Side-chain substitutions in a nanobody against a bacterial VOC domain-containing protein

Target, a bacterial VOC domain-containing protein: MEMIPPGRLGWLDLTVDAAPEVRDFYSRVIGWKPEGVEMDGYDDFNMLDDTGEPAAGICHRKGMNAGIPPVWIPYFIVEDIETATKQAVRNGGEEVELRREEDGTLVLSILKDPAGAVFALFQSEEMDDEEDED

Starting nanobody (VHH): DVQLVESGGGLVQPGGSLRLSCAASESITIYHSMAWYRQGPGEQRELVAVIIKFNITNYADSVKGRFTISRDNAKNMVYLLMSNLRPEDTAVYYCNRGSGNPWGQGTQVTVSS

Computed backbone of the complex, before any changes:
């Protein structure tokens, strides 16, 4: 079972107004194949590599994504997203959007660093270690 | 193509709860998107809930606050916890991965007194 360690790039997303046209642009340039992800009345896209694995996301600036800046956003893996998000803010970063589950668990932080660059954080998955009991 | 097997449906009284399960034939990772749909008698299939990358969830307005989508990637399982069920939730429920993936047989949920 391979997991990407904390501190590594884990994902890459682009959220734009002209998502289908941009999807087609990257398909022609990189060779990614889009897989639709149904949203509320439209599809966002997981862009698949030649092995069929998701390589990046291309999303509409609609619905829950309406406030996301239209730049490629790197998603970095951290061990503890609550702690890392607090550290970002305490060190001159800015929150763009935090996403929580209904129980309050933080699952995604979209932030700006002190230079204004946009990035995101998500927490490494530890399911195997935490679910050792049946 | 990912083959999907839905289970956990049944007959339940209004206000009751059910948990639906979806077993996938291929690996589900935190980067994959999975969704639950439903189709009532004579109706078109409609999206109920989606869980996208990083376990970010979104719900149809009609079920928001009552249904919870989740997944266990180690087991290739997706779940739909349905609470406070209403007669209008009666439908065949399907899970699916993405556009163009074949549908499973679904699982019937019936809410009646």
């Amino acid at each position: 079972m391979e997991m990407i360690p904390p501190g590594r790039l884990g994902w890459l997303d682009l959220t734009v107004d002209a998502a289908p046209e941009v999807r087609d642009f990257y398909s022609r340039v990189i060779g990614w194949k889009p897989e639709g992800v149904e949203m509320d009345g439209y599809d966002d896209f997981n862009m698949l590599d030649d092995t069929g694995e998701p390589a990046a996301g291309i999303c509409h600036r609609k619905g829950m994504n309406a406030g996301i800046p239209p730049v490629w956003i790197p998603y970095f893996i951290v061990e503890d997203i609550e702690t890392a998000t607090k550290q970002a803010v305490r060190n001159g970063g800015e929150e763009v959007e935090l996403r929580r589950e209904e129980d309050g668990t933080l699952v995604l932080s979209i932030l700006k660093d002190p230079a204004g660059a946009v990035f995101a954080l998500f927490q490494s998955e530890e399911m195997d270690d935490e679910e050792d009991e049946d | 193509d990912v083959q999907l097997v839905e289970s956990g449906g049944g007959l339940v009284q209004p206000g009751g709860s059910l948990r639906l399960s979806c077993a996938a034939s291929e690996s589900i990772t935190i980067y994959h998107s999975m969704a639950w749909y439903r189709q009532g008698p004579g109706e078109q299939r409609e999206l109920v809930a989606v869980i996208i990358k990083f376990n970010i969830t979104n719900y149809a307005d009609s079920v928001k606050g009552r249904f919870t989508i989740s997944r266990d990637n180690a087991k290739n399982m997706v779940y739909l916890l349905m609470s406070n069920l209403r007669p209008e939730d009666t439908a065949v429920y399907y899970c699916n991965r993405g556009s163009g993936n074949p549908w499973g047989q679904g699982t019937q949920v019936t809410v009646s007194s």

The target site comprised strand residues G10, W11, E35 to E38, D43, N46, L48, Y75, I77 and F122, and loop residues E2, I4, G52 to P54 and E102. It mixed aromatic and aliphatic surface with many acidic side chains.

All structures and binding outcomes here were computer predictions, not measurements. Numbering runs sequentially along each chain and follows no antibody scheme. Every substitution was in the binder, and each variant was built on and compared with the reference, the best design up to that point.

For the Y59S variant, binding was expected to be on par with the starting design's. A large aromatic side chain in CDR2 became a small polar one, but neither design could be placed reliably on the target, so contacts offered no explanation. The start remained the reference.

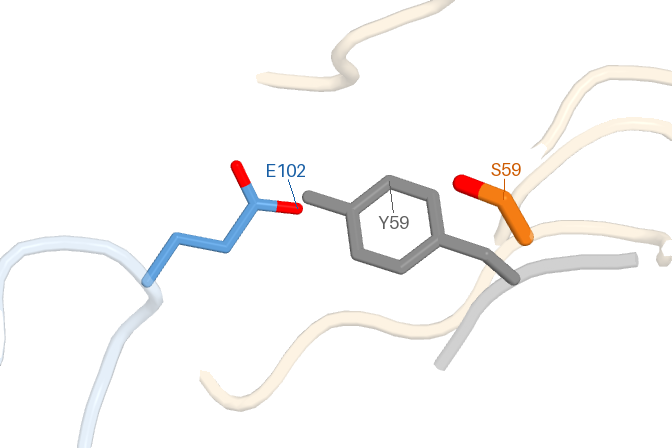
Y59S near target E102, with the old side chain in gray, the new one in orange and the target in blue. In every panel, a dashed line is a polar contact in that particular model; a bond that most other predictions lack is treated as absent in the text.

For the I30P and I56H variant, predicted affinity fell. Proline restricted the CDR1 backbone and histidine made a CDR2 position more polar. With the binding geometry unresolved, the cause was unclear, and both were dropped.

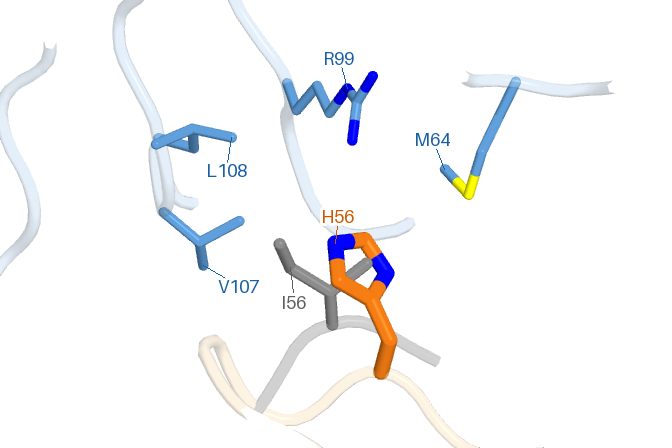
I56H with target M64, R99, V107 and L108.

The I56T and G98L substitutions reduced modelled affinity. They put a smaller, polar side chain in CDR2 and a bulky one in place of a flexible CDR3 glycine. There was again no dependable complex to interpret, and neither was kept.

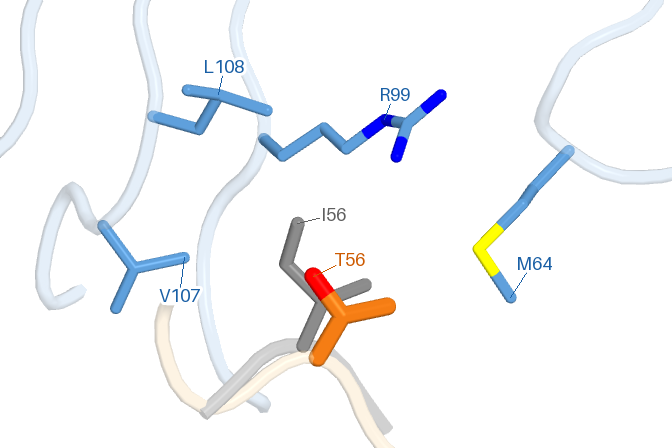
I56T with target M64, R99, V107 and L108.

For V50F with R97L, the computed verdict was a loss. CDR2 gained an aromatic ring and CDR3 gave up a positive charge. That charge might have mattered against an acidic site, but no reliable structure showed it. The reference was unchanged.

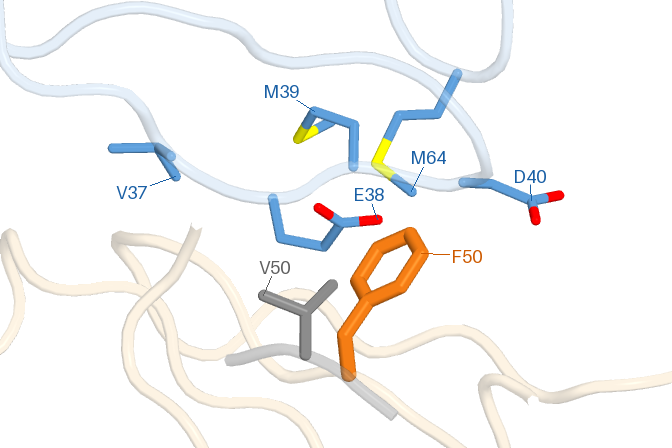
V50F with target V37, E38, M39, D40 and M64.

The S33T and F54V variant was expected to bind more weakly than the reference. Both new side chains were beta-branched, one in CDR1 and one in CDR2. Their placement on the target remained uncertain, and the pair was set aside.

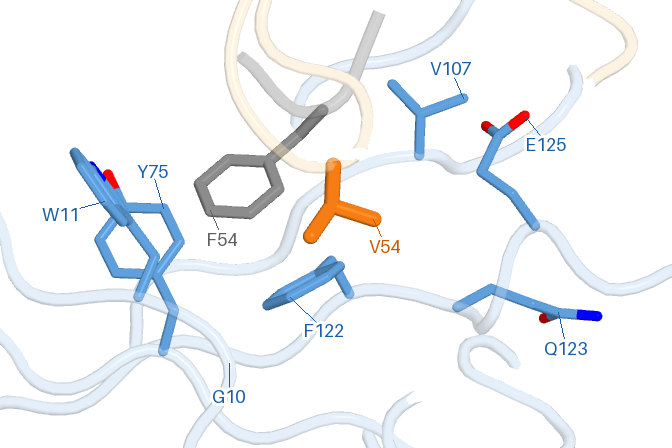
F54V with target residues including W11, Y75 and F122.

For F54L alone, predicted binding was stronger than the reference's. The nanobody now took up a credible position, with its L54 resting against target F122. Leucine kept the hydrophobic character of phenylalanine in a smaller, more flexible shape, which may have fitted this aromatic patch better. This variant became the reference.

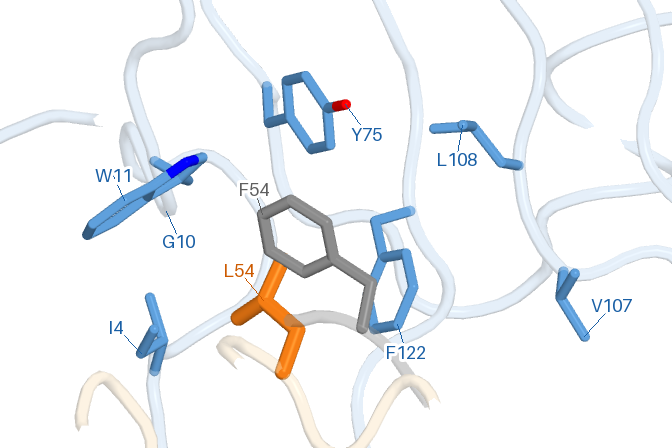
F54L with target residues including I4, W11, Y75 and F122.

With I52N, computed affinity fell sharply. Binder I52 had only grazed target V37, yet the variant had no reliable placement. So slight a contact did not explain so large a loss, although a polar amide may have disturbed the packing that supported CDR2. The substitution was discarded.

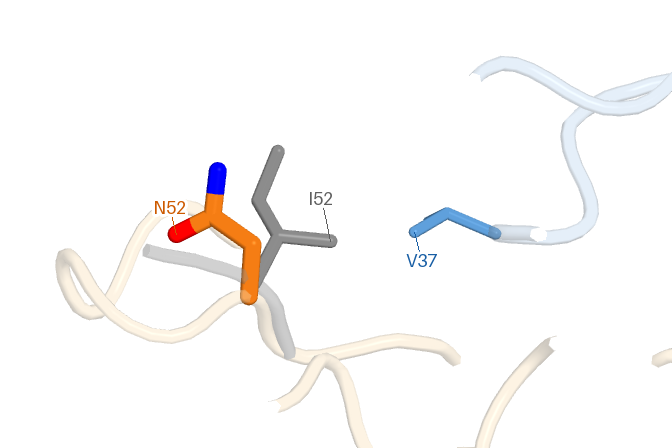
I52N beside target V37, with the variant overlaid on the earlier design's pose.

The H32V and N55K substitutions greatly reduced predicted affinity. Binder H32 had hydrogen-bonded to the backbone of target G52 and lain against target P54, while binder N55 had hydrogen-bonded to target E125. The variant gave no trustworthy complex. Valine's side chain cannot hydrogen-bond, a plausible cost, but its effect could not be separated from lysine's. Neither was retained.

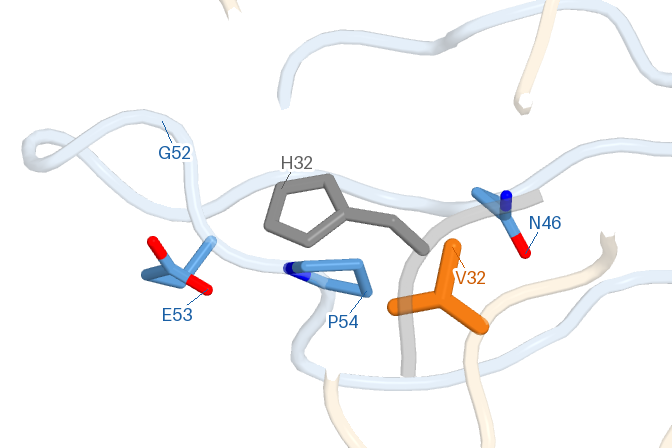
H32V with target N46, G52, E53 and P54.

Y31M with I56M was computed to be a loss. Binder Y31 had nestled among target I4, G10, W11 and P54 and hydrogen-bonded to the G10 backbone, and binder I56 had leaned on target F122. The variant's position was uncertain. Methionine is hydrophobic but lacks tyrosine's flat ring and hydroxyl, which may have contributed. The reference stood.

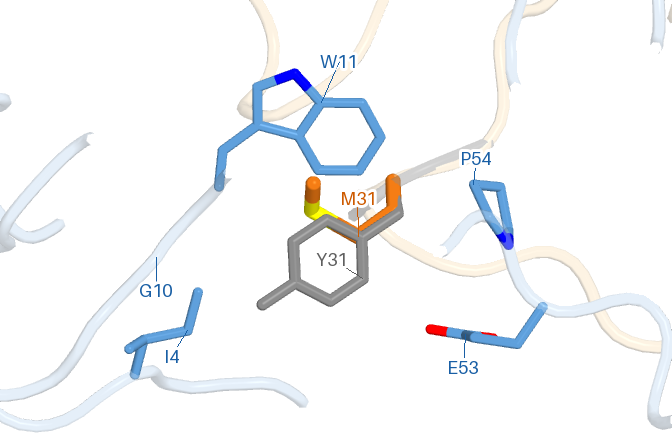
Y31M overlaid on the earlier design's pose, with target I4, G10, W11, E53 and P54.

The R97E and G98N variant was expected to bind far more weakly. Binder R97 had formed a salt bridge with target E35, and binder G98 had brushed target E35 and G36. No clear binding geometry survived. Glutamate probably set like charges against each other, and asparagine may have crowded the target strand. Both were rejected.

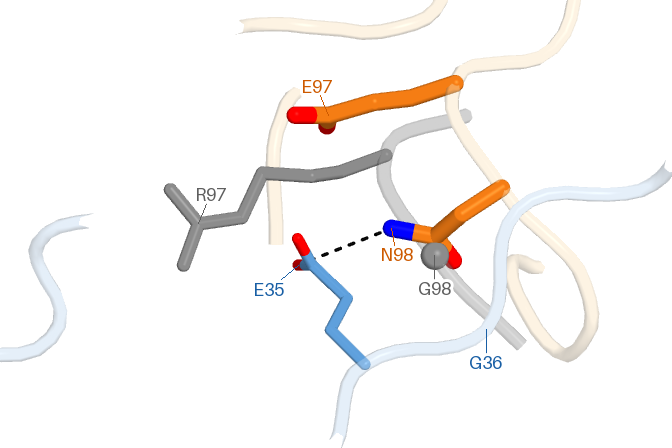
R97E and G98N with target E35 and G36.

For the I52V and K53H variant, modelled binding was stronger than the reference's. Binder V52 kept the light touch on target V37. Binder K53 had lain against target W11 and formed a salt bridge with target D13, whereas histidine gave up the bridge and both packed against and hydrogen-bonded to W11. Elsewhere, binder Y31 gained contact with target E53 and binder L54 with target I77, while binder T29 lost a hydrogen bond to target E53. Closer engagement of the tryptophan may have outweighed the lost charge pair, though neither substitution was tested alone. Both entered the reference.

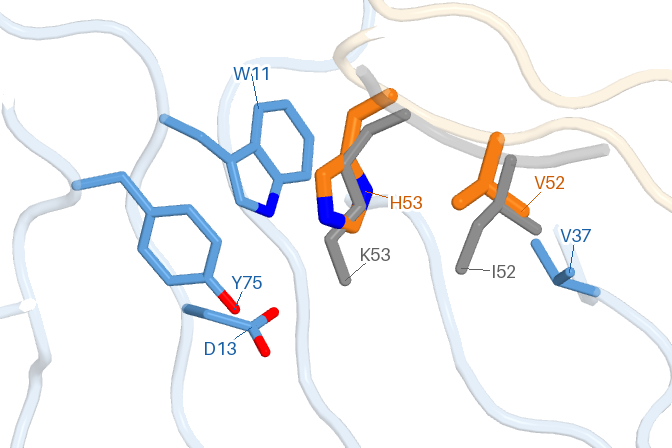
K53H and I52V with target W11, D13, V37 and Y75.

With Y31P and H53L, predicted affinity fell steeply. Binder Y31 had contacted target I4, W11, E53 and P54 and bonded to the G10 backbone, and binder H53 had bonded to target W11. The variant could not be positioned reliably, perhaps because it removed both rings and their hydrogen-bonding groups from around that tryptophan. It was not carried forward.

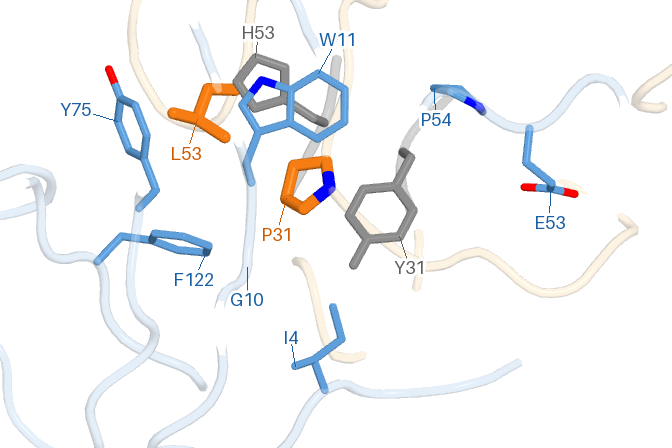
Y31P and H53L with target residues including I4, G10, W11 and P54.

The H53K and N55D substitutions reduced computed affinity. The restored lysine regained its salt bridge with target D13 and still touched target W11, but lost the hydrogen bond to it. Binder N55 had packed against and hydrogen-bonded to target E125, whereas aspartate made no lasting contact, plausibly through charge repulsion. Either change could have been responsible, and the reference kept H53 and N55.

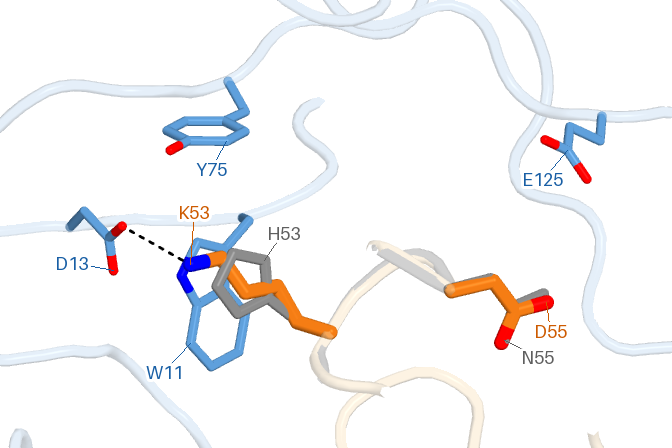
H53K and N55D with target W11, D13, Y75 and E125.

For L54A, the predicted verdict was a large loss. Binder L54 had been seated against target W11, I77 and F122, and with alanine the complex was no longer well defined. A methyl group was probably too short to reach across that patch. Since phenylalanine had also done worse than leucine, fit seemed to matter more than bulk. Leucine stayed.

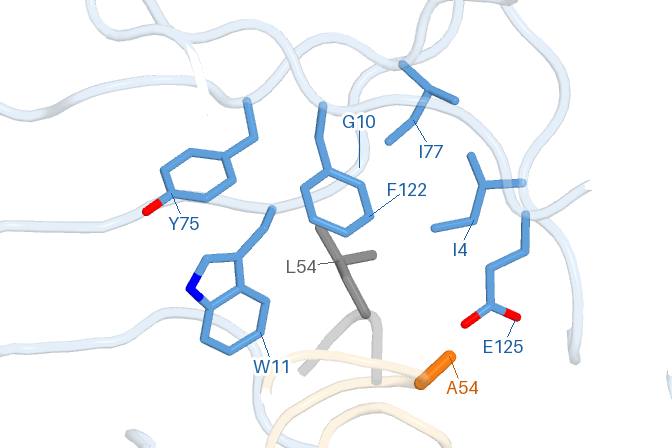
L54A overlaid on the earlier design's pose, with target residues including W11, I77 and F122.

The V50P and S99T variant was expected to bind more tightly than the reference. Binder position 50 made no persistent target contact as either residue. Binder S99 had formed a backbone-to-backbone hydrogen bond with target G36 and a further hydrogen bond to target D43. Threonine kept both and added packing against the same residues. Its extra methyl group was a plausible source of the gain, but proline could have helped by shaping CDR2. The pair was carried forward.

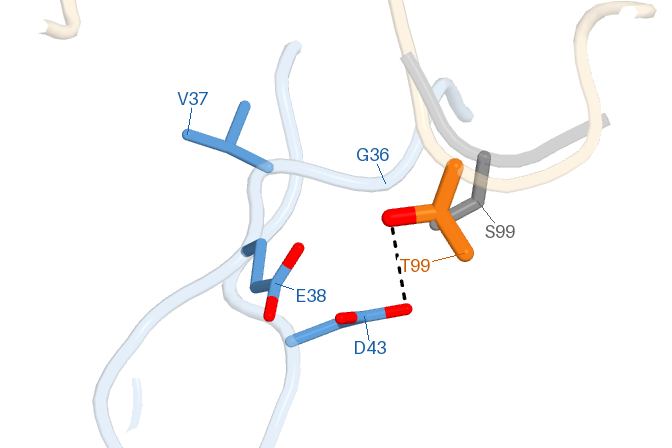
S99T with target G36, V37, E38 and D43.

For the Y31H and S33L variant, modelled affinity dropped far below the reference's, and no dependable complex emerged. Histidine may have been too short to reproduce the bond from binder Y31 to the target G10 backbone. Binder S33 had sat against target V37 and hydrogen-bonded to target N46, in a space where leucine may not have fitted. Neither substitution was kept.

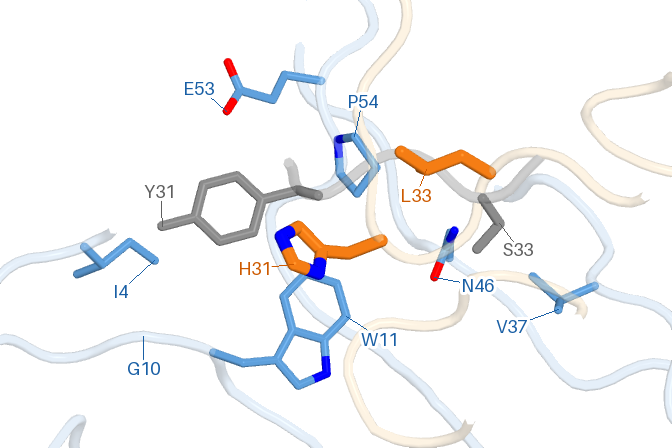
Y31H and S33L overlaid on the earlier design's pose, with target residues including G10, W11, V37 and N46.

The S33A and G100S substitutions enhanced predicted affinity. Binder A33 stayed against target V37 but lost serine's hydrogen bond to target N46. That target residue gained a backbone-mediated hydrogen bond with binder Y31, and binder T99 gained contact with target V37. Binder position 100 had no stable contact before or after. Alanine may have let neighboring residues settle closer, though an indirect effect of serine on CDR3 was also possible. This variant became the reference.

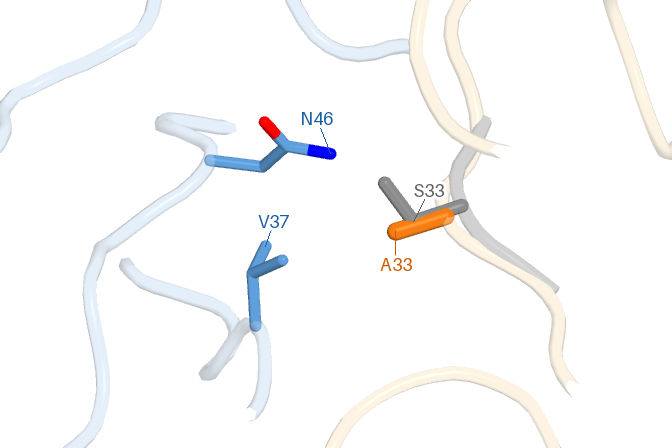
S33A with target V37 and N46.

V52P with T99S came out as a large predicted loss, and the nanobody sat differently on the target. Proline lost valine's slight contact with target V37. Binder T99 had packed along target G36, V37, E38 and D43 and hydrogen-bonded to D43, whereas serine made only hydrogen bonds to the G36 backbone. This was consistent with a role for threonine's methyl group, but proline may also have distorted CDR2. Both were dropped.

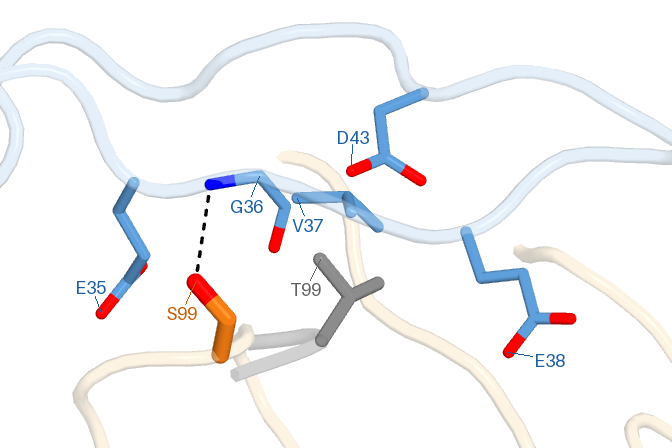
T99S with target E35, G36, V37, E38 and D43.

The best design overall carried S33A, V50P, I52V, K53H, F54L, S99T and G100S: DVQLVESGGGLVQPGGSLRLSCAASESITIYHAMAWYRQGPGEQRELVAPIVHLNITNYADSVKGRFTISRDNAKNMVYLLMSNLRPEDTAVYYCNRGTSNPWGQGTQVTVSS

It was predicted to bind far better than the start, although confidence in its modelled interface was only moderate.

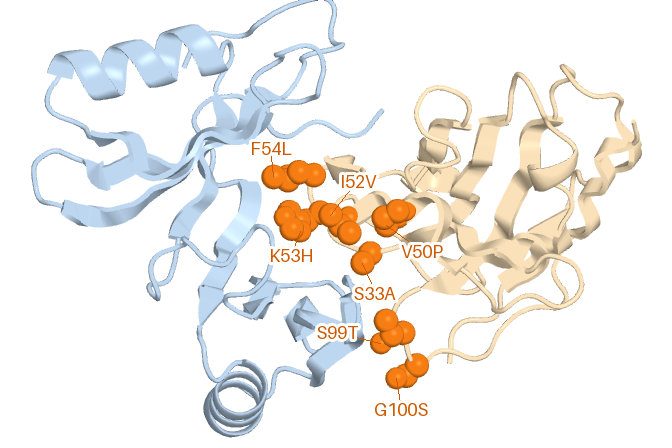
The final complex, with the target in pale blue, the binder in pale orange and side chains that differ from the start as orange spheres.

The predictions favored a binder that covered the patch around target W11 with rings and medium-sized hydrophobic side chains. Binder Y31 spanned target I4, G10, W11, E53 and P54, binder H53 hydrogen-bonded to target W11, and binder L54 and I56 met target F122. Leucine at binder position 54 had the clearest support, because single substitutions isolated it. Binder T29 and H32 engaged the target loop from G52 to P54.

Along the target's acidic strands, the predictions favored a positive binder R97 opposite target E35, a small A33 against target V37, and T99 for packing and hydrogen bonds at target G36 and D43. In the binder framework, Y37 hydrogen-bonded to target E38 and K64 formed a salt bridge with target E102, though neither was varied.

The predictions disfavored alanine at binder position 54 and asparagine at 52. On the weaker evidence of paired substitutions, they also argued against replacing binder Y31 or H32, enlarging position 33, or putting an acidic residue at 55 or 97.